# Mutating a minibinder against a SnoaL-like protein

The target is a SnoaL-like domain-containing protein from Cognatishimia, and the sequence used here may cover just one domain of it. The binding site lies mainly on its β-strands, where hydrophobic side chains sit among polar and charged ones.

Target sequence: MTIEENLRAFMQDYHRAIADKNFAAVAEFLEFPFEITLKGGEVKLRDTADVVEAFSVIAKVHRARGVKKVRRRVHLVHATSLSEAIVSTDEEALDEKGQPIVTWRSSYLLLRQRGIWRIAEANAVNHDEVWEKVGATSLHAASASSLC

Starting minibinder, 93 residues: GITPEELEALAQALFRGSGPDDVFDASEARRRLMRAAPHISDPDAMKALMQRAERYGSITREEFKQIVIDVAVEYGVSREDAERIVDAVLESN

The binder began with its second and third helices against this site. On helix 2, M34 lay against target I86, Y108, L109 and E121, while R30 and R31 paired with nearby glutamates. Helix 3 covered target H75, L76 and H78.

All structures and binding effects here were computed, and none was measured. Each design added mutations to the working design, the best binder up to that point, and was compared with it.

1. K47F/M50T was predicted to be severely damaging. Binder K47 had formed a salt bridge with target E4 and touched L76 and H78, while M50 had rested on target L76, H78 and I86. The mutant could not be placed reliably on the target, so its contacts offered no explanation. The starting sequence remained the working design.

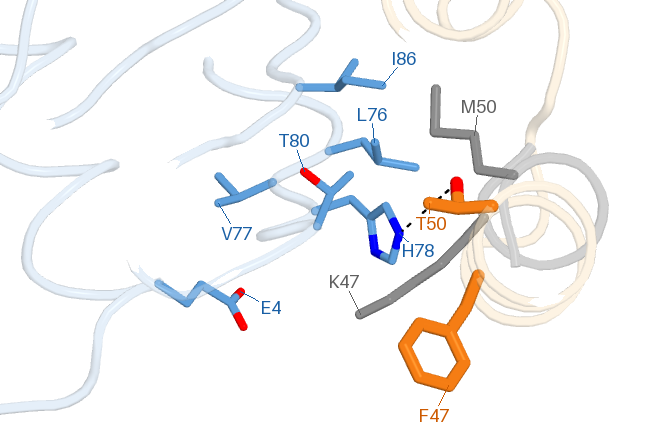
K47F/M50T near target E4, L76, H78 and I86, with old side chains in gray, new ones in orange and target residues in blue. Each close-up shows one of several predicted models, with close polar atoms joined by dashes; the text counts only contacts that most of the models share.

2. H39F/P43T was expected to be a stronger binder. H39 had grazed target R105, and the phenylalanine instead brushed N126 and E129. T43 kept the proline's contacts with target H75 and L76. These small shifts did not explain the gain or show which mutation supplied it. Both were carried forward.

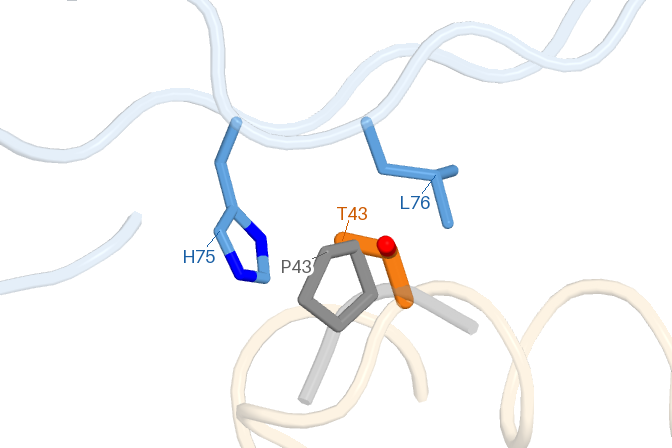
P43T beside target H75 and L76.

3. P38T/K47D was predicted to bind worse. P38 had lain along target R105, S106 and S107, with a backbone hydrogen bond to R105; threonine hydrogen-bonded to S107 and N123 instead. D47 gave up the lysine's contact with target L76 and bonded to H78, and binder M50 also lost L76. The new polar contacts may not have compensated for uncovering that leucine. The pair was dropped.

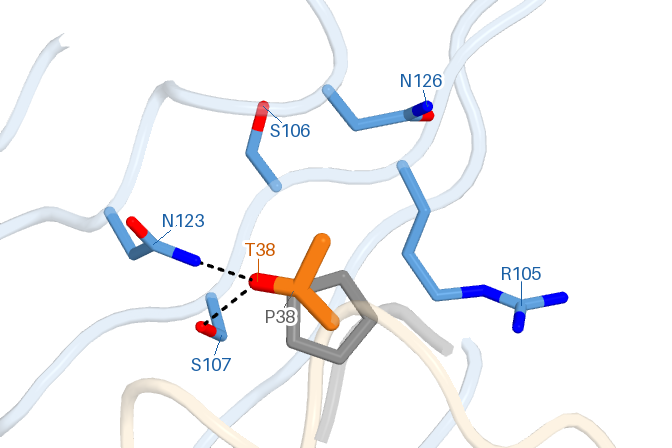
P38T among target R105, S106, S107 and N123.

4. R30N/T43R was predicted to be tolerated, with little change either way. N30 still touched target T80 but lost the arginine's salt bridge to E84, and R43 kept target H75 while losing L76. That salt bridge therefore seemed dispensable, unless the other mutation masked its loss. The working design stayed as it was.

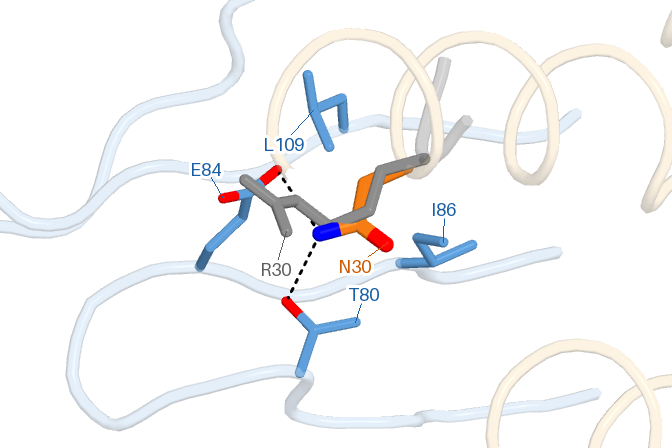
R30N near target T80 and E84.

5. R30L/P38A was predicted to be advantageous. Leucine gave up the salt bridge but stayed against target T80 and E84 and also reached I86 and L109, a hydrophobic pair that plausibly suited it better than arginine. A38 kept only target S106 from the proline's contacts. Elsewhere, binder M34 gained target A122, and binder R16 paired with target E42. The leucine offered the clearest explanation, though it was never tested alone. This became the working design.

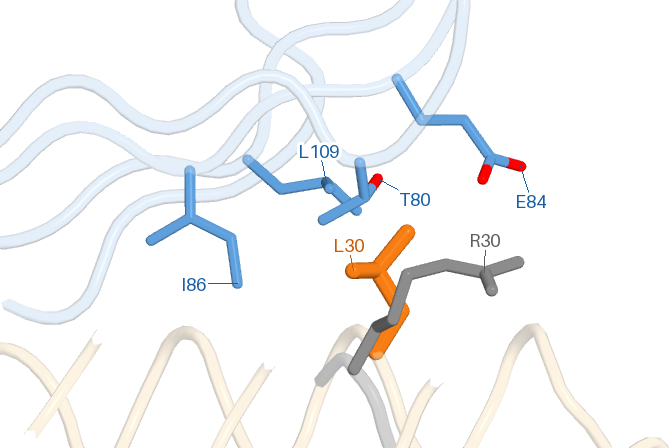
R30L with target T80, E84, I86 and L109.

6. R31N/E54Y was expected to be a weaker binder. The salt bridge from R31 to target E121 became a neutral hydrogen bond. Y54 stayed against target T80 but lost the glutamate's hydrogen bond to H78. Either loss could have mattered, and neither mutation was kept.

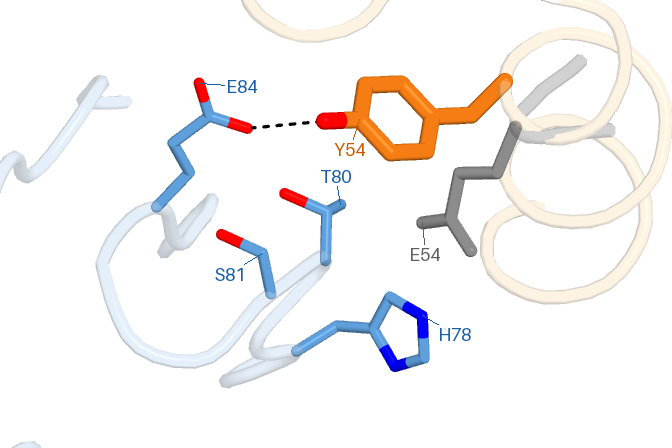
E54Y near target H78 and T80.

7. S27R/M50A was predicted to bind better. S27 had made no lasting contact, whereas the long arginine reached target L111 and formed a salt bridge with E84. That glutamate thus regained a positive partner while binder L30 kept its hydrophobic contacts. A50 only skimmed target H78, where methionine had touched both H78 and I86, so a large side chain was apparently unnecessary there. Both mutations joined the working design.

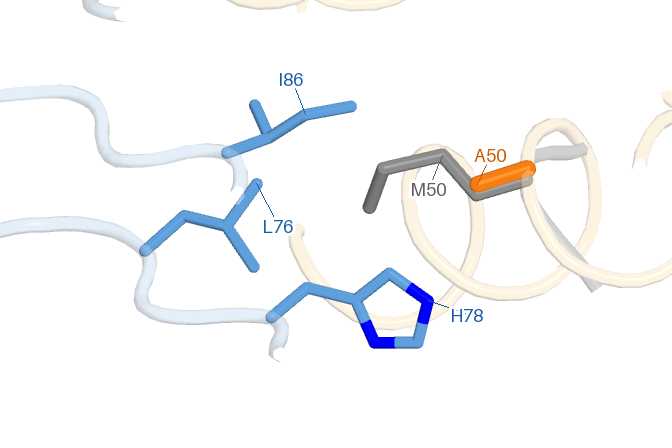
M50A facing target L76, H78 and I86.

8. A37G/A38M was predicted to bind much worse. A37 had made light contact with target L76, I86, S88, R105 and S107, which glycine did not sustain. M38 traded target S106 for R105 and N126, and binder R35 lost its backbone hydrogen bond to target N123. Glycine tends to destabilize helices, and the larger methionine may have shifted helix 2 on the strands. The pair was discarded.

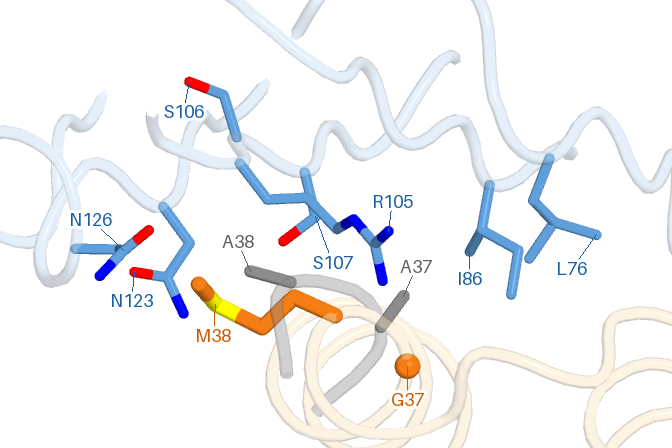
A37G/A38M near target I86, R105, S106, S107 and N126.

9. R16N/M34K was predicted to be highly damaging. N16 lost the arginine's hydrogen bond to the backbone of target L38. K34 retained most of the methionine's contacts and added a salt bridge to target E121, while binder R35 lost its own bridge to that residue. Placing a charge against target I86 and L109 was probably costly, although the loss at position 16 may also have counted. Neither mutation was retained.

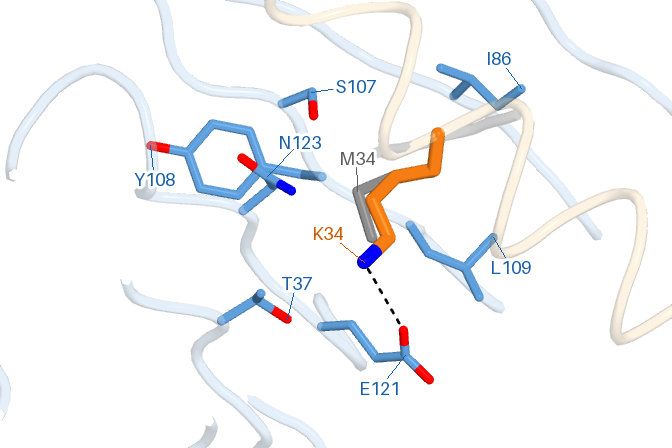
M34K among target I86, S107, Y108, L109 and E121.

10. R31M/L33V was expected to be a far weaker binder. M31 touched target E121 but could not replace the arginine's salt bridges to E35 and E121. V33 made firmer contact with target I86 than leucine had, yet binder M34 lost target A122 and binder A38 lost target S106. The missing charge, valine's poorer fit to a helix, or both could have been responsible. The working design was unchanged.

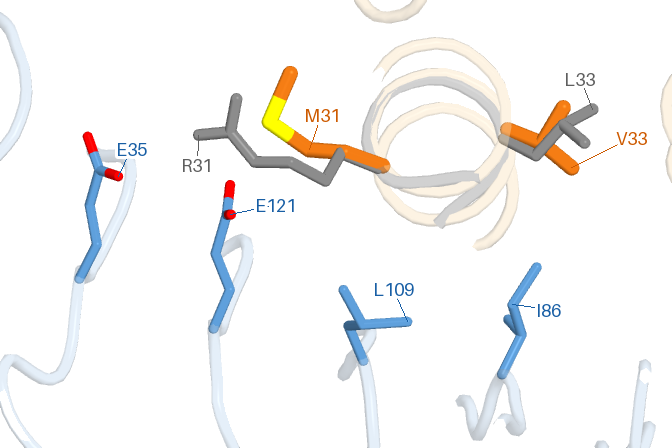
R31M/L33V near target E35, I86 and E121.

11. R16P/A38P was predicted to bind substantially worse. P16 lost the hydrogen bond to the target L38 backbone, and P38 touched target R105 and S107 in place of S106. Binder F39 also came away from target V125. Proline at 38 had been present in earlier working designs, so suspicion fell partly on position 16, where it removed a hydrogen-bond donor and would stiffen the loop. Both mutations were set aside.

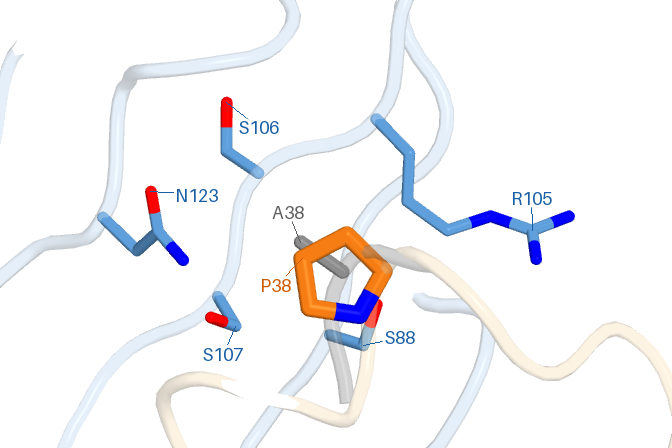
A38P beside target R105, S106 and S107.

12. M34W/T43R was predicted to be very damaging. W34 kept the backbone hydrogen bond to target S107, but lost the methionine's close fit against S107 and Y108 and reached N123. R43 still touched target H75 and L76, though it approached the like charge of target R8. Since T43R had been tolerated in design 4, the bulky, rigid tryptophan was the likelier problem, although the surrounding sequence had changed. The pair was not adopted.

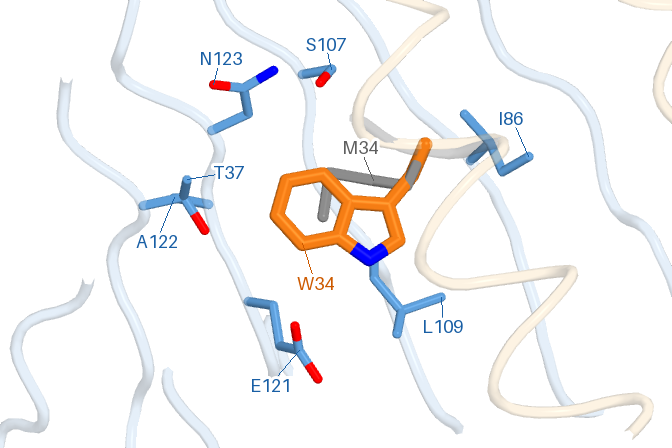
M34W among target I86, S107, L109, E121 and N123.

13. L30F/F39I was predicted to bind worse. F30 kept the leucine's contacts and added target A85. I39 lost the contacts with target V125 and N126 that phenylalanine made in the working design, and only brushed R105. Binder I40 also lost its backbone hydrogen bond to target R105. The losses at this end of helix 2 may have outweighed any benefit from the larger ring at 30, and both mutations were dropped.

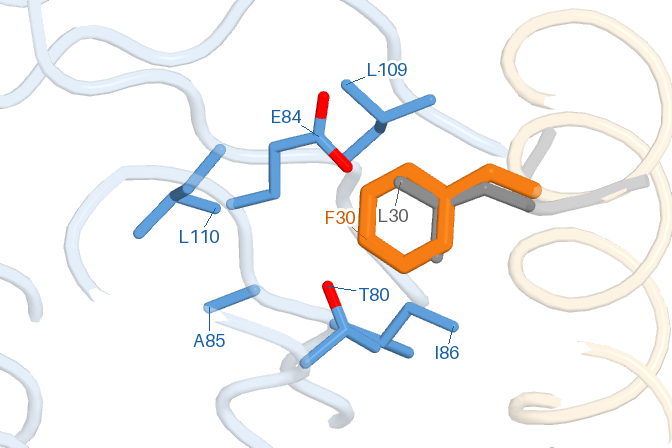
L30F against target T80, E84, A85, I86 and L109.

14. R35L/E54R was expected to bind about as well as the working design. L35 lost the salt bridge to target E121, but kept the backbone hydrogen bond to N123 and added contact with T37. R54 exchanged target H78 and T80 for a salt bridge with E84. Binder R31 lost its salt bridges too, suggesting that these could be traded for other contacts. With no clear gain, the working design stood.

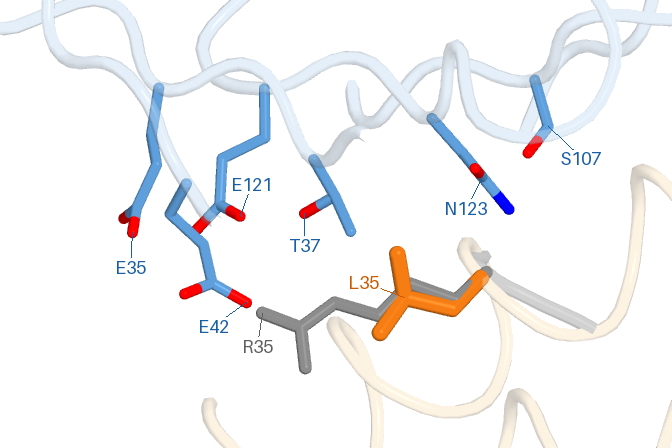
R35L near target T37, E121 and N123.

15. R35Y/I40A was predicted to be severely damaging. R35 had engaged target E121 and N123, and the backbone of I40 had hydrogen-bonded to target R105. No dependable binding geometry emerged for the mutant, leaving the cause unclear. Leucine had been accepted at 35, so the bulk of tyrosine or the shortened side chain at 40 was a likelier cause than the lost charge alone. Neither was kept.

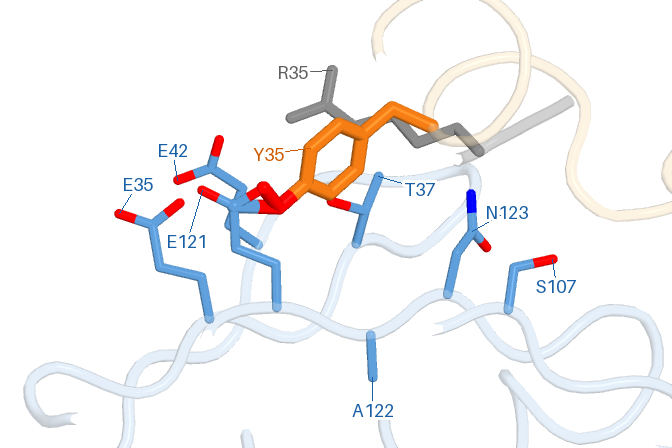
R35Y near target T37, E121 and N123.

The best design overall was design 7, which carried S27R/R30L/M34 unchanged at its center/P38A/H39F/P43T/M50A, with M34 being the original residue. It was predicted to bind far better than the starting sequence, with a confidently modelled interface.

Final sequence: GITPEELEALAQALFRGSGPDDVFDAREALRRLMRAAAFISDTDAMKALAQRAERYGSITREEFKQIVIDVAVEYGVSREDAERIVDAVLESN

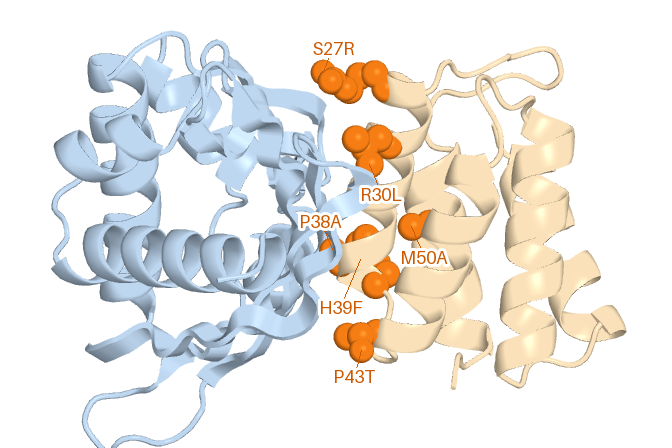
The final complex, with the target in pale blue, the binder in pale orange and the side chains that differ from the start as orange spheres.

Mutations came in pairs, so preferences at single positions remain inferences. The predictions favored a binder whose helix 2 covers target I86 and L109 with medium-sized hydrophobic side chains, leucine at 30 and methionine at 34. Around them, they favored arginines at 27 for target E84, at 31 for E35 and E121, and at 16 for the L38 backbone, while position 35 accepted arginine or leucine. Small alanines suited 37 and 38, followed by phenylalanine at 39 against target V125 and N126, and I40 and S41 hydrogen-bonding to target R105 and H75. On helix 3, T43, M46 and K47 covered target L76, E54 bonded to target H78, and alanine sufficed at 50.

The predictions argued against designs with charge or extra bulk at 34, glycine at 37 alongside methionine at 38, an aromatic ring at 35 alongside alanine at 40, or replacements for R16, R31 or K47.